# Antibody substitutions against a DnaA C-terminal domain-containing protein

The target is a chromosomal replication initiator DnaA C-terminal domain-containing protein from Bacteria candidate phyla.

Target sequence: MVSQYYTISVQELKSDSRKKEITLPRQMLMFLAKKYFHWTLEKIGDYFGGKNHASVIYAIENVEKKLKIDDDARHDYQVFSDRLEK

Starting antibody Fv, with each chain numbered sequentially: VH: QVQLVQSGAEVKKPGASVKVSCKASGYNVTERSIHWVRQAPGQRLEWMGDIYFGDDDIGYNQKFKGRVTITRDTSASTAYMELSSLRSEDTAVYYCARLEERLGPSWGQGTLVTVSS VL: DIVMTQSPLSLPVTPGEPASISCRSRQSLLFLGLTDRLAWYLQKPGQSPQLLIYKASNRFSGVPDRFSGSGSGTDFTLKISRVEAEDVGVYYCFQDLQRPHTFGGGTKLEIK

Folding the sequences together gives this model.
């Protein structure tokens, strides 16, 4: 679902890559895991290569900010939320 | 090495409460969750809830309708599970567990709680 | 709640023969199209559960390679290529995709 939408491999999404084209989709994944699956910050961090809680909090907050001001982020979120709510 | 040590077996009457402790050692408790799982005689394992020590993120299985309360004392590295308004069907072994994939899970030894008149 | 159904409920096996255990979930356990949040546990008589397989197919460290997991989404299988006497116990599938986390009903493996 997410890897196909962004055209990014599962390995890259779970990697330590700091490239914007990898980092932003990874942050979206963290947000969806929290919002729709109610994963703890611990579980999210462990899934994404052992990221600490501060990094996970930052990622989630960054998505929340982008959803308020960025039309592309809102579009991406709407695509995922429509699939998850069905 | 990771260890989870639970409080001893208890016998209770219907309507009473029980509080089981789970003391963790061998890792930084603030970085991990503790889960509570019970098993009635001859029955499947049943997840009751979990608590993340770092920020008090708690989840409950609604089957228990608010009868379960999970707490922690971070300074004592100890999680607690309290089950109130006990019924005979609450007779079970109660486990605490750290359900970690990377380092592997650790389970407490189990605490038998017997509810009888 | 994600209902998990195992079959068979009882599995008598001759030592040295293979065994296969099925787990089906009512909803997909595939986290966002990426990873199945499905584990297999063995509970030997009188013991706490022990992890065998996580993420549907990953063998936990120290678990013999005669154990393998397969499947994705809603249908999962645990296979034991050559059953040994020490494999006796109850096998559970478990999902941690979402709360409440749920176990299958268990499969009791026994030597006949």
């Amino acid at each position: 679902m997410v890897s196909q939408y962004y055209t990014i491999s599962v390995q890259e999404l779970k990697s330590d890559s700091r490239k914007k084209e990898i980092t932003l989709p990874r942050q979206m994944l963290m947000f969806l895991a929290k919002k729709y699956f109610h994963w703890t910050l611990e579980k999210i961090g462990d899934y994404f290569g052992g990221k600490n809680h501060a990094s996970v909090i930052y990622a989630i907050e960054n998505v929340e900010k982008k959803l308020k001001i960025d039309d592309d982020a809102r579009h991406d979120y709407q695509v995922f939320s429509d699939r998850l709510e069905k | 090495q990771v260890q989870l040590v639970q409080s001893g077996a208890e016998v209770k009457k219907p309507g009473a409460s029980v509080k089981v402790s789970c003391k963790a050692s061998g890792y930084n408790v603030t970085e991990r969750s503790i889960h509570w799982v019970r098993q009635a005689p001859g029955q499947r394992l049943e997840w009751m809830g979990d608590i993340y020590f770092g920020d008090d993120d708690i989840g409950y299985n609604q089957k228990f309708k608010g009868r379960v309360t999970i707490t922690r004392d971070t300074s004592a590295s100890t999680a607690y599970m309290e089950l109130s308004s006990l019924r005979s069907e609450d007779t079970a072994v109660y486990y605490c567990a750290r359900l970690e994939e990377r380092l592997g899970p650790s389970w407490g030894q189990g605490t038998l709680v017997t509810v009888s008149s | 709640d994600i209902v998990m159904t195992q079959s068979p409920l009882s599995l008598p096996v001759t030592p040295g023969e293979p065994a296969s255990i099925s787990c089906r979930s009512r909803q997909s356990l595939l986290f966002l199209g990426l990873t199945d949040r499905l584990a297999w546990y063995l509970q030997k008589p009188g013991q706490s559960p022990q992890l065998l397989i996580y993420k549907a197919s990953n063998r936990f460290s120290g678990v013999p390679d005669r154990f393998s997991g397969s499947g994705s989404g809603t249908d999962f299988t645990l296979k034991i290529s050559r059953v040994e006497a020490e494999d006796v116990g109850v096998y559970y599938c478990f999902q941690d995709l979402q709360r409440p986390h749920t176990f299958g009903g268990g499969t009791k493996l026994e030597i006949k």

All structures and outcomes here come from computation, and none from experiment.

## The heavy and light CDR1 loops

The first candidate is heavy R32I, in CDR-H1, and its predicted engagement with the target intensifies greatly. The arginine lies against target E42 and forms a salt bridge with target D46, whereas isoleucine only grazes E42. Elsewhere, heavy R98 gains a salt bridge to target E42, heavy E100 settles against that same residue, and heavy Y52 reaches target T40, while light L34 leaves target L29. The smaller side chain may let its neighbors fit better around E42, outweighing the lost ion pair. This candidate becomes the running best.

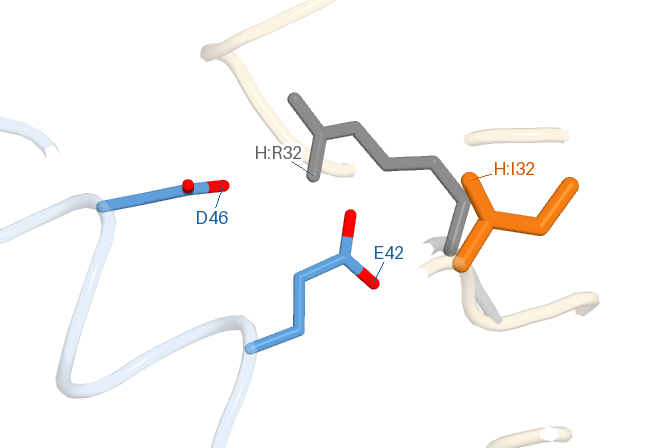
Heavy R32I beside target E42 and D46, with the old side chain in gray, the new one in orange and target residues in blue. In every panel, a dashed line is a polar contact in that particular model; the discussion ignores those that don't recur across predictions.

For light R37M, in CDR-L1, the computed call is that binding is sharply up. Both side chains rest on target W39, but arginine also places a positive charge near target K43. Methionine is long, flexible and neutral, so it plausibly keeps the useful packing while removing the repulsion. The substitution joins heavy R32I in the running best.

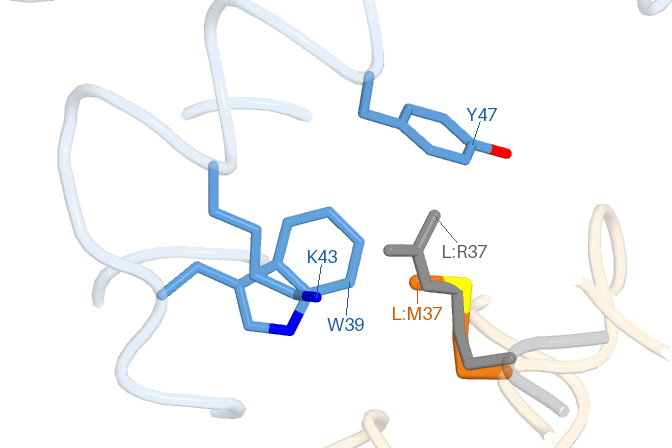
Light R37M with target W39, K43 and Y47.

With light T35I present in the same loop, the binder's hold is expected to loosen considerably. Threonine both touches target Y47 and hydrogen bonds to it, and isoleucine keeps only the nonpolar contact. Light F31 also loses target Y47, while light L34 gains target L29 and Y47. The missing hydroxyl probably costs more than this rearranged packing returns, so threonine stays.

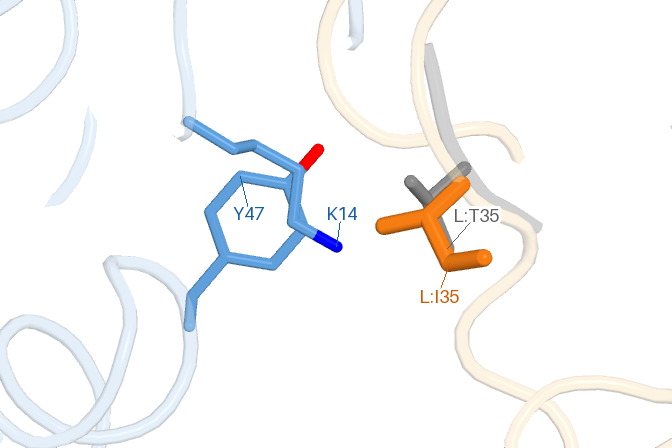
Light T35I with target K14 and Y47.

## CDR-H2 and CDR-H1

Were the binder to take on heavy D56G, in CDR-H2, the predicted result would be essentially no change in binding. Neither aspartate nor glycine makes a lasting contact with the target, which suggests that the interface has little use for this side chain. The running best is unchanged.

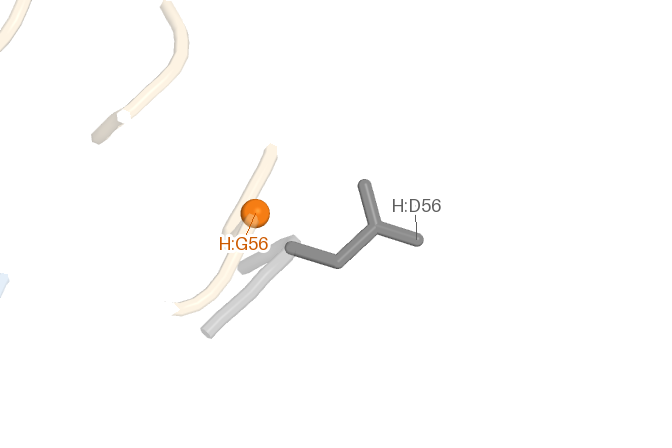
Heavy D56G, with no target residue near enough to be drawn.

In silico, heavy D50E, also in CDR-H2, should leave affinity about where it is. Aspartate only brushes target T40, and glutamate does the same. The extra methylene preserves the charge and apparently brings no new partner within reach. The substitution is not carried forward.

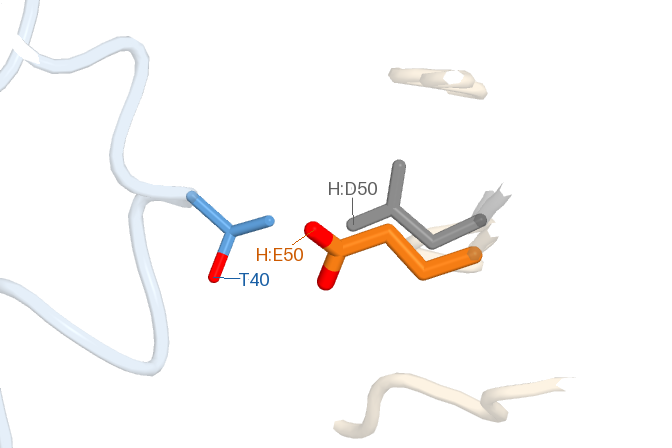
Heavy D50E with target T40.

Heavy S33I, in CDR-H1, shows a loss in affinity when modelled against the target. Serine hydrogen bonds to target E42 through both its backbone and its side chain. Isoleucine keeps the backbone bond and lies against target T40 and E42, but it has no hydroxyl to offer. A small hydrogen bond donor seems to suit this carboxylate better than added hydrocarbon does, and serine is retained.

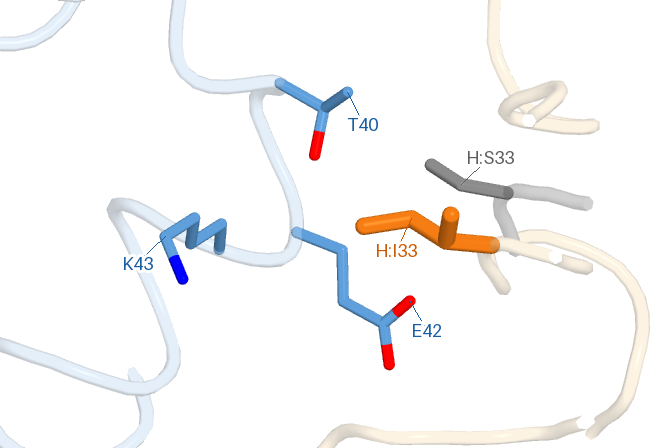
Heavy S33I with target T40, E42 and K43.

## The middle of CDR-L1

With light L32Y, predicted engagement with the target fades markedly. Leucine sits among the hydrophobic side chains of target V2, L29, F37 and L84. The tyrosine candidate cannot be placed reliably on the target, so its contacts are unknown. A larger, rigid ring with a polar tip may not fit where leucine does, though that is only an inference. Leucine stays.

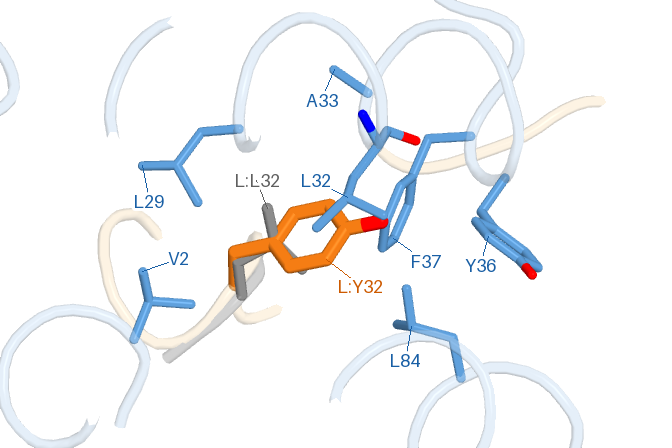
Light L32Y laid onto the earlier design's pose, with target V2, L29, L32, A33, Y36, F37 and L84.

The prediction for the adjacent substitution, light G33K, is that binding is down. Glycine makes glancing contact with target M1, and lysine makes equally faint contact with target Y6. These contacts do not explain the loss. The loop may depend on the backbone freedom of glycine, which the running best keeps.

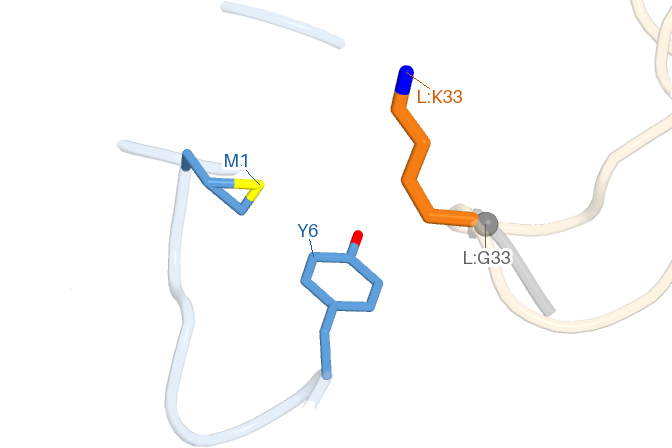
Light G33K with target M1 and Y6.

Once light T35V is in place, the modelled hold on the target loosens. Valine is close to threonine in shape, with a methyl in place of the hydroxyl, and it still touches target Y47 but cannot hydrogen bond to it. As with isoleucine, light L34 takes up contact with that tyrosine and light F31 gives it up. Both substitutions point to the value of the hydroxyl, and the extra bulk of isoleucine may account for its larger loss. Threonine is again retained.

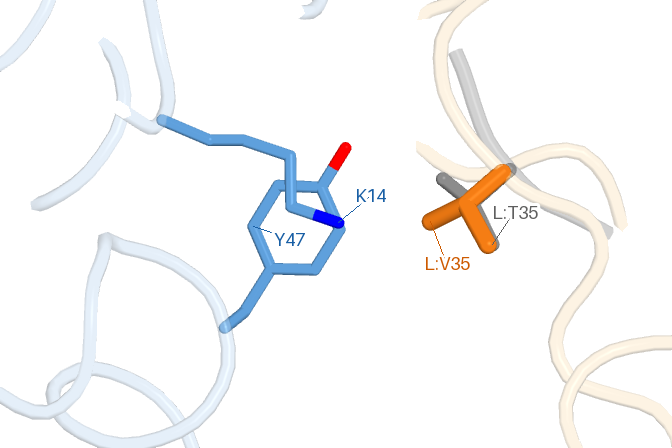
Light T35V with target K14 and Y47.

## The CDR3 loops and heavy Y52

If the binder took on heavy R102N, in CDR-H3, computed binding would be much the same. Arginine lies along target D46 and G50 and forms a salt bridge with D46. The shorter asparagine gives up G50 but stays against D46 and hydrogen bonds to it. A neutral donor appears to serve this aspartate about as well as a charged one. The running best keeps arginine.

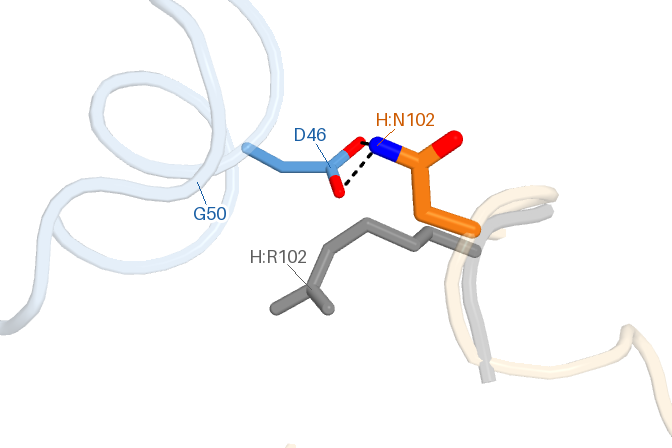
Heavy R102N with target D46 and G50.

By computation, light R99Y, in CDR-L3, should lower affinity for the target. Arginine only skims target H38 and T40, while tyrosine rests more fully on H38. The closer contact does not account for the decline, which might instead reflect the lost charge or a change in how the loop sits. The substitution is set aside.

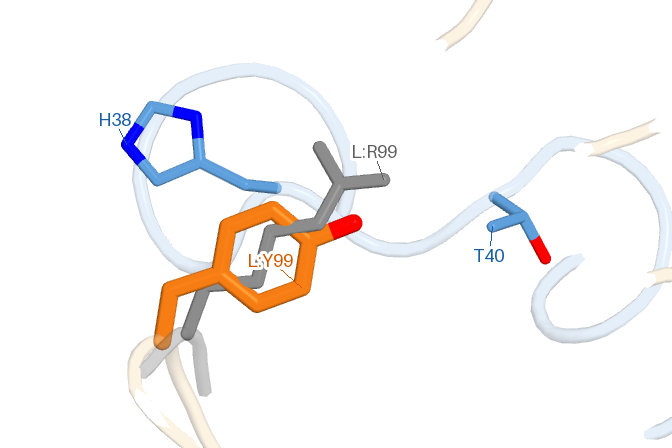
Light R99Y with target H38 and T40.

Evaluated against the target, heavy Y52W, in CDR-H2, gives a predicted loss in affinity. Tyrosine spans target T40, L41, E42 and H53 and hydrogen bonds to H53. Tryptophan touches only L41 and H53 and lacks that bond. New hydrogen bonds appear from heavy E31 to target H53 and from light R99 to the backbone of target H38, but they do not seem to compensate. The shape and hydroxyl of tyrosine probably suit this partly polar surface better, and it stays.

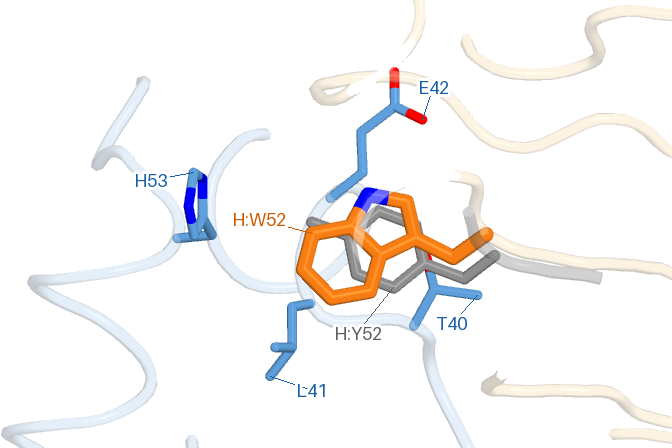
Heavy Y52W with target T40, L41, E42 and H53.

Provided light P100E is present in CDR-L3, the binder's hold is predicted to tighten. Neither proline nor glutamate is in sustained contact with the target, but the neighboring light R99 gains a backbone-to-backbone hydrogen bond with target F37. Proline restricts backbone geometry, so replacing it may let the loop adjust enough to make that bond. Whether glutamate itself matters is untested. The running best now carries this substitution along with heavy R32I and light R37M.

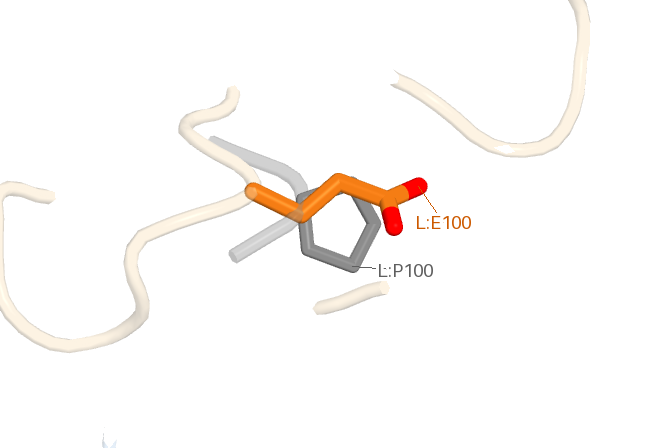
Light P100E, with no target residue close enough to be shown.

With heavy R98Y, in CDR-H3, modelled engagement likely remains steady. The salt bridge to target E42 becomes a hydrogen bond from tyrosine, and heavy R102 forms its own salt bridge with E42. Heavy E100 is no longer close to the like charge of target E42, but both it and heavy E101 now lie near target D46. These exchanges plausibly cancel, and the substitution is not kept.

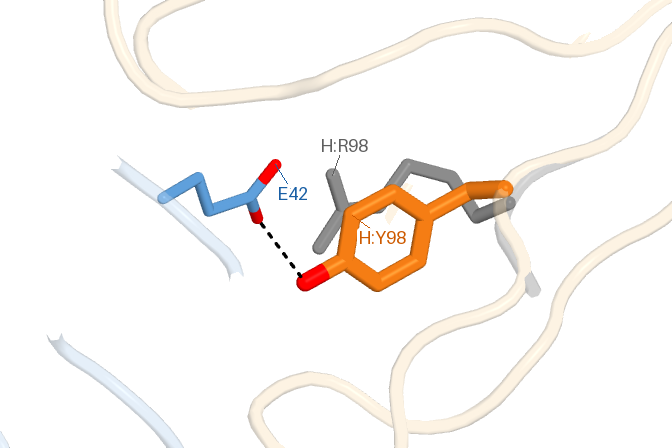
Heavy R98Y with target E42.

## Light F31 and the tip of CDR-H2

The computed call for light F31L, in CDR-L1, is that binding is down. Phenylalanine nestles among target A33, F37, W39, Y47 and F48, a largely aromatic cluster. Leucine keeps F37, W39 and Y47 but misses A33 and F48, and light Q98 also loses its contact with target F37. The site seems to need the reach and flat face of the ring as well as its hydrophobicity, so phenylalanine stays.

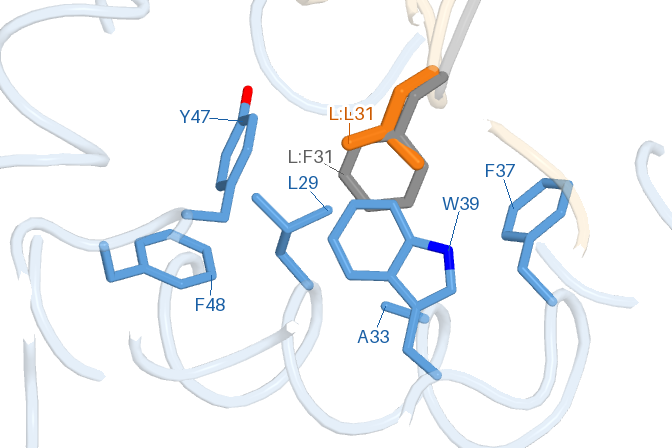
Light F31L with target L29, A33, F37, W39, Y47 and F48.

With heavy D55H present in CDR-H2, the binder's grip is expected to stay about the same. Aspartate is at the edge of contact with target L41 and H53, whereas histidine sits against target L41 and I57. Heavy D57 gains a hydrogen bond to the backbone of target L41, and light R99 replaces heavy Y52 against target T40. The added contacts bring no clear benefit, for reasons the structure leaves open. The running best is unchanged.

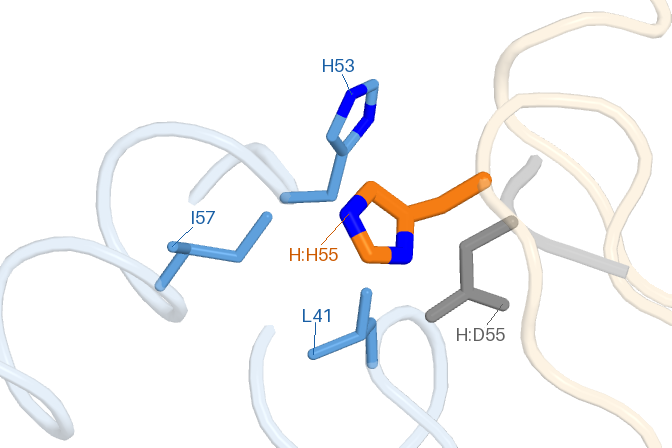
Heavy D55H with target L41, H53 and I57.

Were the binder to adopt heavy G54Y, in the same loop, predicted binding would hardly change. Glycine only just reaches target H53. The new tyrosine leans on that histidine, but heavy Y52 stops packing against it, so one ring apparently stands in for the other. Glycine is retained.

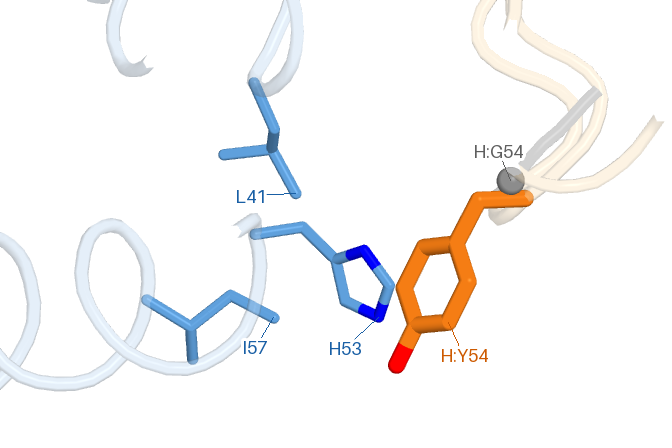
Heavy G54Y with target L41, H53 and I57.

## The whole interface

The best design overall combines heavy R32I, light R37M and light P100E. It is predicted to bind far better than the starting Fv, and its interface is modelled with confidence.

Final sequence: VH: QVQLVQSGAEVKKPGASVKVSCKASGYNVTEISIHWVRQAPGQRLEWMGDIYFGDDDIGYNQKFKGRVTITRDTSASTAYMELSSLRSEDTAVYYCARLEERLGPSWGQGTLVTVSS VL: DIVMTQSPLSLPVTPGEPASISCRSRQSLLFLGLTDMLAWYLQKPGQSPQLLIYKASNRFSGVPDRFSGSGSGTDFTLKISRVEAEDVGVYYCFQDLQREHTFGGGTKLEIK

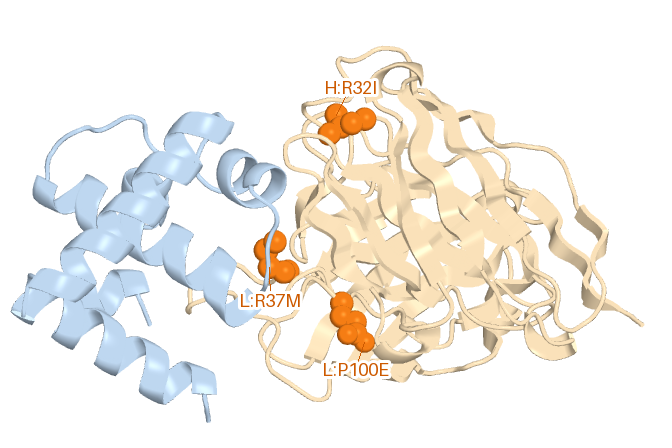
The whole final complex, with the target in pale blue, the binder in pale orange and the side chains that differ from the start as orange spheres.

On the target's hydrophobic face, the predictions favor a closely fitted CDR-L1. That means phenylalanine at light 31 for the aromatic cluster, leucine at light 32 for the patch around target L29 and F37, and glycine at light 33. They also favor the threonine hydroxyl at light 35 for target Y47, and a neutral, nonpolar side chain at light 37 that covers target W39 without repelling target K43.

On the polar surface, they favor hydrogen bonding side chains: serine at heavy 33 for target E42 and tyrosine at heavy 52 for target H53. At heavy 32, isoleucine is preferred to arginine, possibly because it makes room for its neighbors. Heavy R98 and R102 pair with target E42 and D46, although each can separately give way to a neutral hydrogen bond donor.

In CDR-L3, glutamate is favored over proline at light 100, seemingly through backbone bonding next door. The final model also keeps salt bridges from light D96 to target K43 and from heavy D57 to target K34, which no candidate tests directly.

The predictions argue against trading a bonded hydroxyl for hydrocarbon, enlarging light L32, light G33 or heavy Y52, shrinking light F31, or placing tyrosine at light 99. The substitutions tried at heavy 50, 54, 55 and 56 make little difference, even where they add contact with the target.